The target is a DUF1893 domain-containing protein from Ruminococcus.

Target sequence: MITEMTYARQMLSIGGYKLVVCAKDSVHVSEDSGLDSLLSLVGEDTWIGAAAADKVVGKAAAMLFVLLRVKSLYAEVITETAKAVLEAQGIECVYGTLVERLIDADGKVCPSELAVENVVDPSDAPAALK

Starting minibinder sequence: GLSPEEAEEVEIELNRLQLEEATKRLKNAMRKIKEVRNSSSPKDKKAYRRYRKAYRVEYKALKKLAKRSPKFADAVEKAIKEAKEIANQ

A model of the two together, with the target as the first chain:
């Protein structure tokens, strides 16, 4: 018997997904690298207490996971700010690589990270991202 | 690290645990589908779509496991047959 977090990590690594959210009676998966898939889950009680796995977690994604009220998260890559957001809410977080910021090949900060740069309350993140 | 033999043993154990969890989740999804499939309530129709999606995700995970590790192919086929039979109970 394995934990839901371990199962989500396996689906992420060998299932070809970039996002996995495992609840007791439901599962969400996405192959997309953007936040639209995760945003689509906001406002549903389905994901309370879920275990999630994600390839890349910045502050924007972290705030959305807080709104879902997930219990735990595995991130292959996570930013320092995202880690702080999750820890402040008591969400168990395991990660492979900790980085300061999400930067593209041109050295520019990810647009979603810029969009939430000054967001403090996670409840304001969905509006900032739309 | 691990010797080649030890790495193979770890891989087999991880696949066995994945088989166990995906099978449990597949069967649970079918039970949930059965509970709501004949309801006209909007809430149950939304739940039905969620449970169907869960079933398809776990089914695909099991099929990928069988393709990745042929040693598990018979066990995967058995799990899928058992889950489908739940619909008929």
């Amino acid at each position: 018997m394995i934990t839901e977090m371990t199962y989500a990590r396996q689906m992420l690594s060998i299932g070809g997904y970039k996002l996995v959210v495992c609840a007791k009676d439901s599962v969400h998966v996405s192959e997309d690298s953007g936040l639209d898939s995760l945003l689509s889950l906001v406002g549903e009680d389905t994901w309370i207490g879920a275990a999630a796995a994600d390839k890349v977690v910045g502050k924007a994604a972290a705030m959305l996971f807080v709104l879902l009220r997930v219990k735990s998260l595995y991130a292959e890559v996570i930013t320092e700010t995202a880690k702080a957001v999750l820890e402040a809410q008591g969400i168990e977080c395991v990660y492979g690589t900790l980085v300061e910021r999400l930067i593209d090949a041109d050295g520019k900060v990810c647009p979603s990270e810029l969009a939430v740069e000054n967001v403090v309350d996670p409840s304001d993140a969905p509006a900032a991202l739309k | 690290g691990l010797s080649p033999e030890e790495a193979e043993e770890v891989e087999i154990e991880l696949n066995r645990l994945q088989l166990e969890e995906a099978t449990k989740r597949l069967k649970n999804a079918m039970r949930k589908i059965k509970e709501v499939r004949n309801s006209s309530s909007p809430k149950d129709k939304k739940a039905y779509r969620r449970y169907r999606k869960a079933y398809r995700v776990e089914y695909k995970a099991l099929k990928k496991l069988a393709k990745r590790s042929p040693k598990f192919a018979d066990a995967v086929e058995k799990a899928i047959k058992e889950a489908k039979e739940i619909a008929n109970q």

All structures and binding outcomes here were predicted by computer, and none was measured in an assay.

## Design 1

The first design combined E21→M + R25→E + R68→H. On the binder's first helix, E21 lay against target I2 and Y7, while R25 touched Y7, formed a salt bridge with target E4 and hydrogen-bonded to the target backbone at A23 and S26. Binder R68, on the second helix, rested on target I14.

This variant was far less likely to bind, by the model, and the starting design remained the running best. No reliable bound structure emerged. Glutamate at 25 would bring negative charge toward target E4 and could not donate the backbone hydrogen bonds, but the three swaps could not be judged separately.

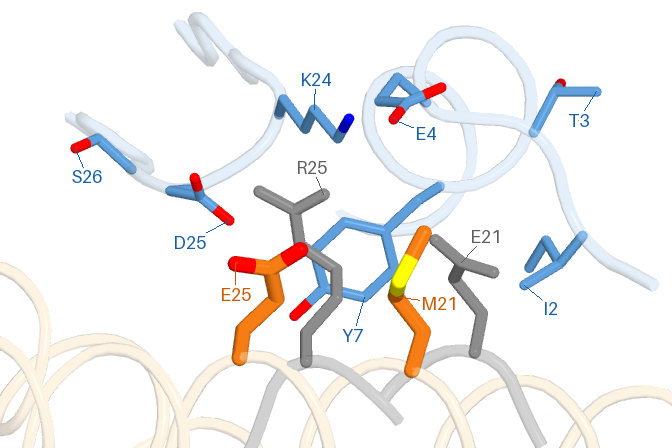
R25→E and E21→M near target I2, E4, Y7 and S26, with old side chains in gray, new ones in orange and target residues in blue. In every panel, a dashed line is a polar contact in that particular model; the discussion ignores those that don't recur across predictions.

## Design 2

R50→Q altered a residue on the binder's second helix that hydrogen-bonded to target S26 and leaned against both S26 and T46.

The swap was expected to reduce affinity and was dropped. Glutamine made a hydrogen bond to target T46 but lost S26. In this arrangement, the longer arginine was probably better able to span both residues.

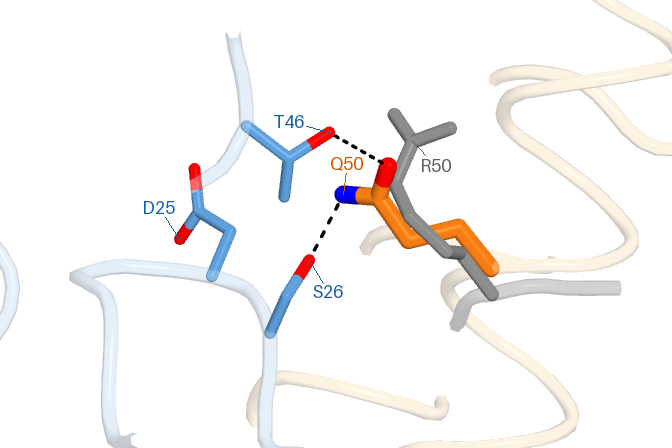
R50→Q beside target D25, S26 and T46.

## Design 3

R50→M put a flexible, nonpolar side chain in place of the same arginine, the partner of target S26 and T46.

It was predicted to impair binding, so R50 stayed. Methionine still touched target T46 but could not supply the hydrogen bond to S26. Both replacements had given up S26 and the positive charge, either of which might explain the cost.

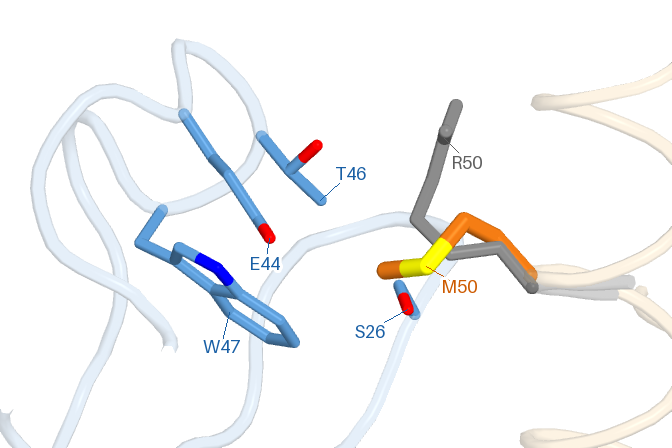
R50→M with target S26, E44, T46 and W47.

## Design 4

E21→V exchanged the acidic binder residue lying against target I2 and Y7 for a small, branched hydrophobic one.

The model made this design more likely to bind, and it became the running best. Valine kept the Y7 contact, though not I2. Binder L17 now reached target T6, and the backbone of binder L14 hydrogen-bonded to target Q10. Meanwhile, binder R25 lost its salt bridge to target E4, and binder R50 eased away from target T46. A likely reason for the gain was that valine sits beside an aromatic ring without the cost of stripping water from a carboxylate.

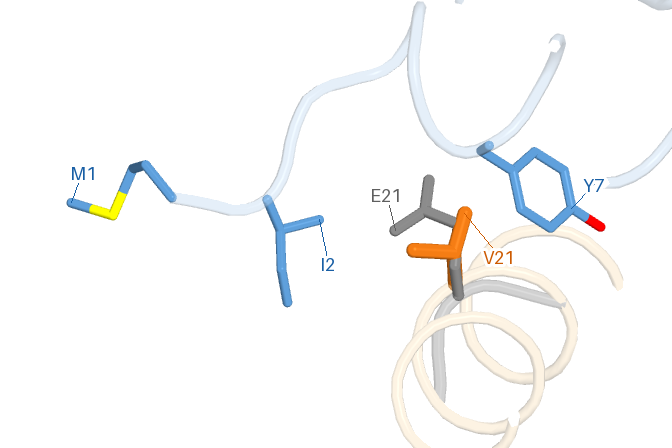
E21→V next to target M1, I2 and Y7.

## Design 5

A61→G removed a methyl group from the binder's second helix, where alanine only grazed target Y7.

The swap was predicted to be harmless but brought no gain, and A61 was retained. Glycine had no lasting contact with the target. The methyl group apparently contributed little at this stage.

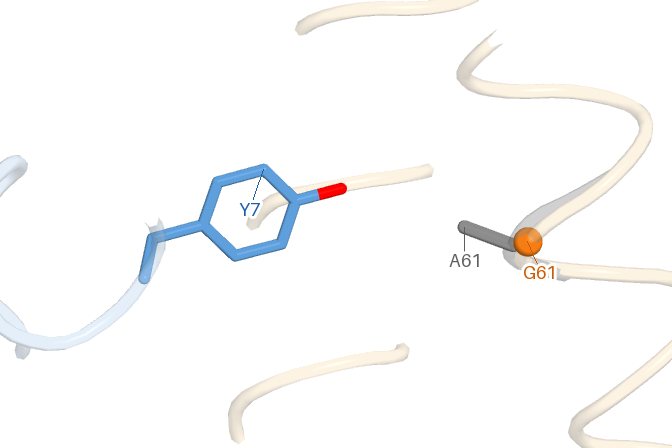
A61→G near target Y7.

## Design 6

Next came I12→T + Q18→F + K53→N. On the binder's first helix, I12 had no consistent target contact and Q18 just brushed target Y7, Q10 and I14. On the second, K53 hydrogen-bonded to target H28.

Together the swaps were expected to enhance affinity, and all three entered the running best. F18 settled against Y7, Q10, M11 and I14 on the target's helix, N53 hydrogen-bonded to the backbone of target V27, and T12 stayed off the interface. Binder V21, A61 and K64 gained contact with target I2, M11 and I14, respectively, while some contacts with target T6 and Y7 faded. Covering a largely nonpolar patch with a ring plausibly helped, as might the new bond to the target's strand, but neither was tested alone.

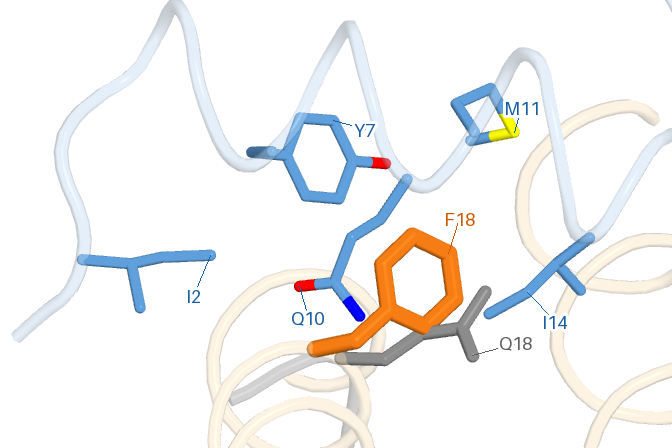
Q18→F among target I2, Y7, Q10, M11 and I14.

## Design 7

A22→F + R25→T + A54→L enlarged two binder alanines and shortened the arginine. A22 had skimmed target Y7, and A54 had skimmed target D25, S26 and V27. R25 had lain against Y7 while bonding to the target backbone at A23 and S26.

The combination was predicted to be very harmful and was discarded. The model could not place the binder with confidence. Threonine was probably too short to reach the target's loop, and the larger residues may have crowded the interface.

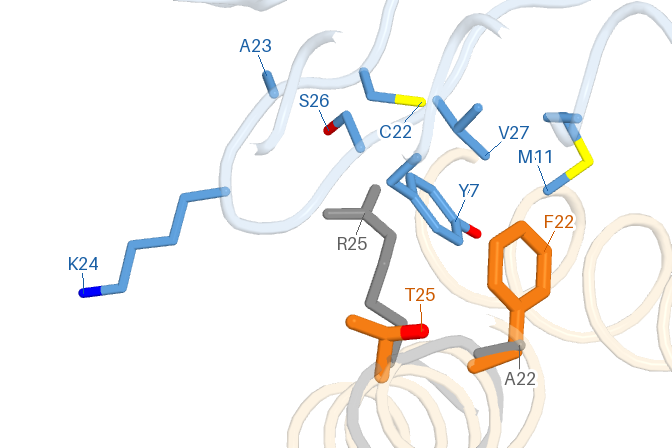
R25→T and A22→F, laid onto the earlier design's pose, near target Y7, M11, A23 and S26.

## Design 8

L17→I + R50→Q changed one position on each binder helix. L17 touched target I2, while R50 by now made only glancing contact with target S26 and T46.

Affinity was expected to stay about the same, and neither swap was kept. I17 met target T3 and T6, and Q50 lay against target S26 and hydrogen-bonded to it. Target Y7 gained a hydrogen bond from binder R25 and contact with binder E58. Unlike in design 2, glutamine replaced a loosely engaged arginine and held S26, which may explain why it was tolerated.

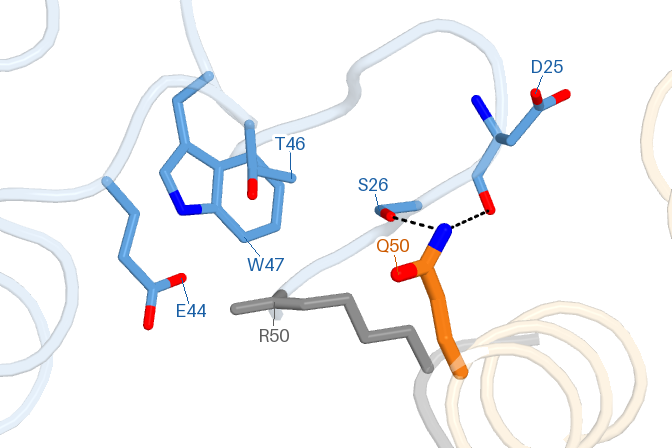
R50→Q near target D25, S26, T46 and W47.

## Design 9

R25→F placed an aromatic ring where the binder's arginine lay along target Y7 and bonded to the backbone of target A23 and S26.

Predicted binding was severely impaired, and the swap was rejected. Phenylalanine preserved the Y7 contact but had no way to make the hydrogen bonds. Binder L17 and V21 also came away from target I2, although binder A22 and R50 drew closer to target Y7 and S26, respectively. This single swap suggested that covering Y7 was only part of the arginine's job.

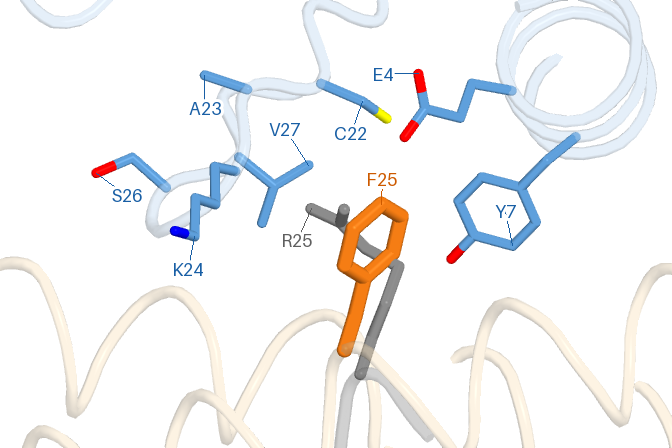
R25→F with target E4, Y7, A23 and S26.

## Design 10

In V21→I + R50→Q, the binder valine touching target I2 and Y7 grew by one carbon, and the arginine loosely facing target S26 and T46 became an amide.

By the model, this design was about as likely to bind as the running best, which stayed in place. I21 touched target T3 and Y7, and Q50 again hydrogen-bonded to target S26. Binder L17 shifted from target I2 to T3 and T6, and binder K64 lost its close fit against target G15. Position 21 seemed to accept either branched hydrophobic residue.

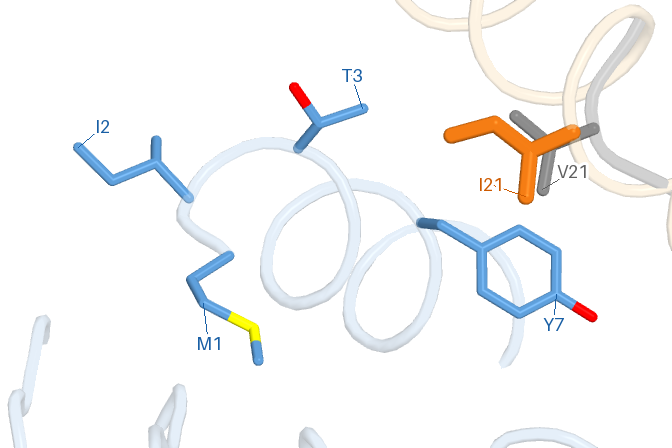
V21→I beside target M1, I2, T3 and Y7.

## Design 11

R25→W substituted the largest aromatic side chain for the binder arginine that bridged target Y7 and the backbone at A23 and S26.

A large drop in affinity was expected, so R25 was retained. Tryptophan touched target Y7 and C22, and binder A22 moved against Y7, but the backbone hydrogen bonds disappeared. The rigid indole, despite its NH group, apparently could not stand in for arginine's guanidinium, which offers several donors at the end of a flexible arm.

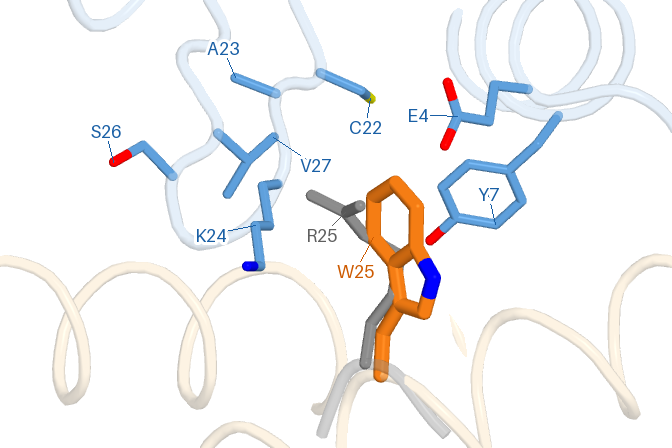
R25→W near target Y7, C22, A23 and S26.

## Design 12

F18→N + A22→S + K32→Q changed three residues on the binder's first helix. F18 covered target Y7, Q10, M11 and I14, A22 lightly touched Y7, and K32 lay against target D25 in a salt bridge.

The set was predicted to impair binding greatly and went no further. N18 retained only target Q10, S22 hydrogen-bonded to target Y7, and Q32 scarcely reached target D25. Binder Y51, A61 and K64 also lost contact with target D25, M11 and I14, respectively, despite gains by binder R50 and E58. Loosening the hold on the target's helix and its D25 loop at once may have been the problem, though no single swap could be blamed.

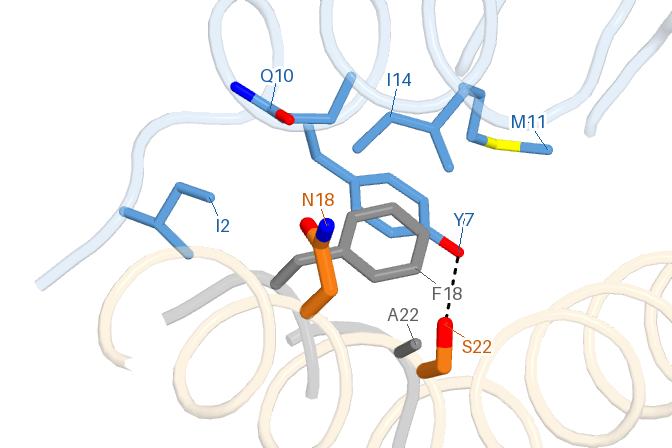
F18→N and A22→S facing target Y7, Q10, M11 and I14.

## Design 13

R25→K kept the positive charge of the binder residue that touched target Y7 and bonded to the backbone of target A23 and S26.

Lysine was predicted to be harmful, though less so than either aromatic replacement, and was not adopted. It stayed against target Y7 but made neither backbone bond. Charge may have softened the loss, yet the site appeared to need the reach and spread of arginine's donors.

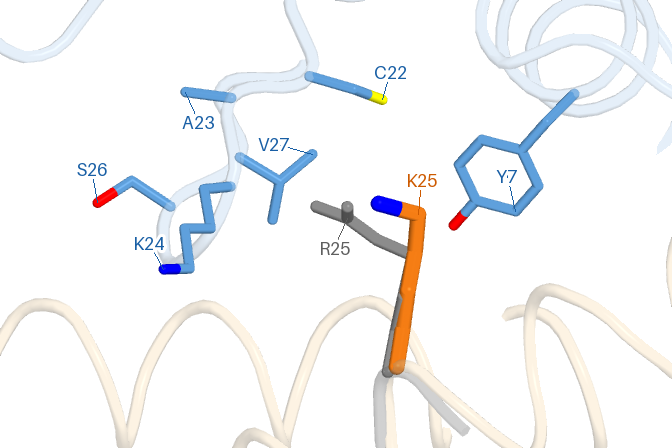
R25→K with target Y7, A23, K24 and S26.

## Design 14

L17→I was now tried alone, rearranging the branch of the binder side chain that touched target I2.

Predicted affinity was essentially unchanged, and the running best stood. Isoleucine traded target I2 for T6. As in design 8, binder R25 and E58 engaged target Y7 more fully, while here binder K64 loosened against target G15. The exact shape at position 17 seemed to matter little.

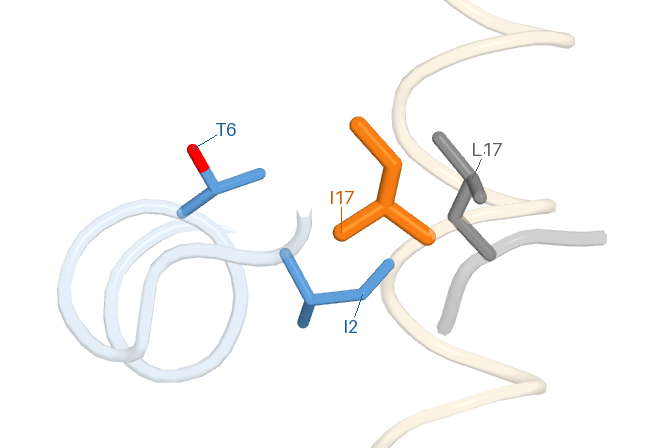
L17→I near target I2 and T6.

## Design 15

L17→G + F18→T shrank two neighbors on the binder's first helix. L17 had rested on target I2, and F18 had spread across target Y7, Q10, M11 and I14.

The pair was predicted to improve binding, giving a new running best. G17 hardly touched target I2, while T18 kept contact with target Y7 and hydrogen-bonded to Q10. Binder A22 and E58 closed in on Y7, and binder R25 reached target C22 and again paired with target E4, although binder A61 lost target M11.

Smaller side chains may have let the helix seat more snugly. Threonine also offers both a methyl group and a hydroxyl, suiting Y7 and Q10 together, whereas the asparagine of design 12 had lost Y7. The two swaps' shares of the gain remained unresolved.

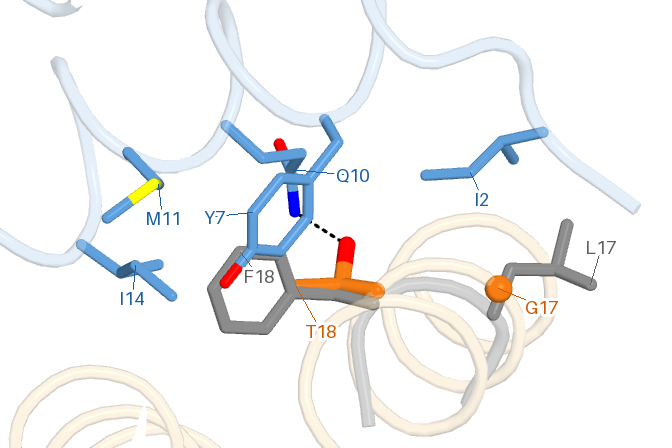
F18→T and L17→G beside target I2, Y7, Q10 and I14.

## Design 16

K32→Q + K64→L removed two positive charges from the binder. K32 had formed a salt bridge with target D25, while K64 touched target I14 and hydrogen-bonded to the backbone of target G15.

These swaps were predicted to be harmless, with no clear benefit, and both lysines stayed. Q32 lay against target D25 and hydrogen-bonded to it, though binder Y51 lost its contact there. L64 kept target I14 without the backbone bond. Each replacement preserved part of the old role, which was apparently enough.

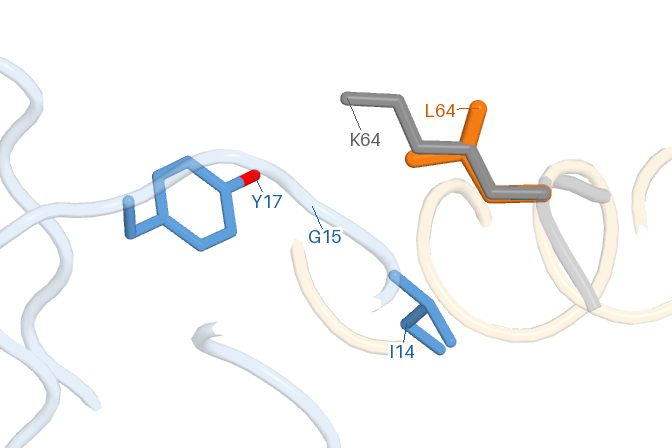
K64→L near target I14, G15 and Y17.

## Design 17

R25→E + K32→R + R50→K changed three basic binder residues. R25 paired with target E4, touched Y7 and C22, and bonded to the backbone at A23 and S26. K32 formed a salt bridge with target D25, and R50 hydrogen-bonded to target S26.

The model found this design much less likely to bind, and it was set aside. E25 merely grazed target K24, R32 touched target D25 without a salt bridge, and K50 was only faintly in contact with target S26. Binder N28 also lost its hydrogen bond to D25. Given the earlier single swaps at position 25, losing that arginine was the likeliest main cause.

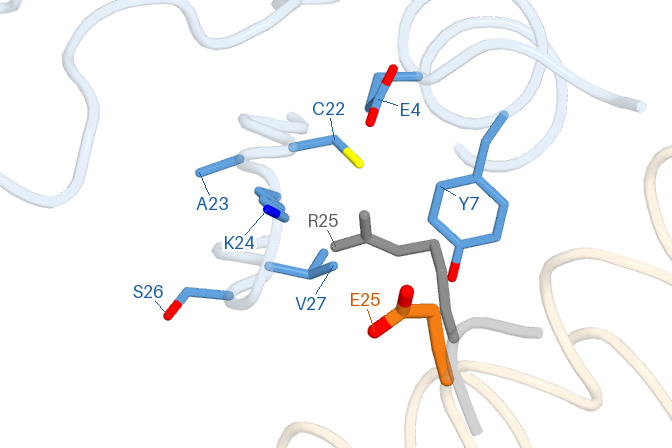
R25→E with target E4, Y7, A23, K24 and S26.

## What the predictions favored

The best design overall was design 15, which carried I12→T + L17→G + Q18→T + E21→V + K53→N relative to the start. Its modelled interface was confident, and it was predicted to be far more likely to bind than the starting design.

Final sequence: GLSPEEAEEVETELNRGTLEVATKRLKNAMRKIKEVRNSSSPKDKKAYRRYRNAYRVEYKALKKLAKRSPKFADAVEKAIKEAKEIANQ

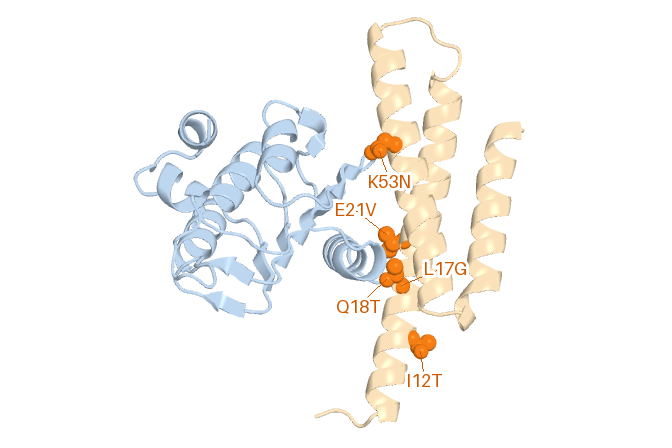
The whole final complex, with the target in pale blue, the binder in pale orange and side chains that differ from the start as orange spheres.

Above all, the predictions favored arginine at binder position 25, lying along target Y7 and donating hydrogen bonds to the target backbone at A23 and S26. Around Y7, they favored a branched hydrophobic residue at binder position 21, with A22 and E58 completing the contact. Threonine at binder position 18 suited target Y7 and Q10, at least when paired with glycine at 17.

At the target's D25 and S26 loop, the favored partners were hydrogen-bond donors: binder N28, lysine or glutamine at 32, and arginine at 50, where glutamine was tolerated in later designs. Binder N53 bonded to the backbone of target V27, and binder V57 covered target V27 and V29, though V57 was never varied. Beside target I14, binder position 64 accepted the carbon chain of either lysine or leucine, with binder R68 alongside.

The clearest thing to avoid was any of the tested replacements for binder R25, even lysine. The predictions also disfavored glutamate relative to valine at 21, and swaps at 50 that gave up the hydrogen bond to target S26. Bulky residues at 22 and 54, and asparagine at 18 with serine at 22, remained suspect, but they appeared only alongside other swaps.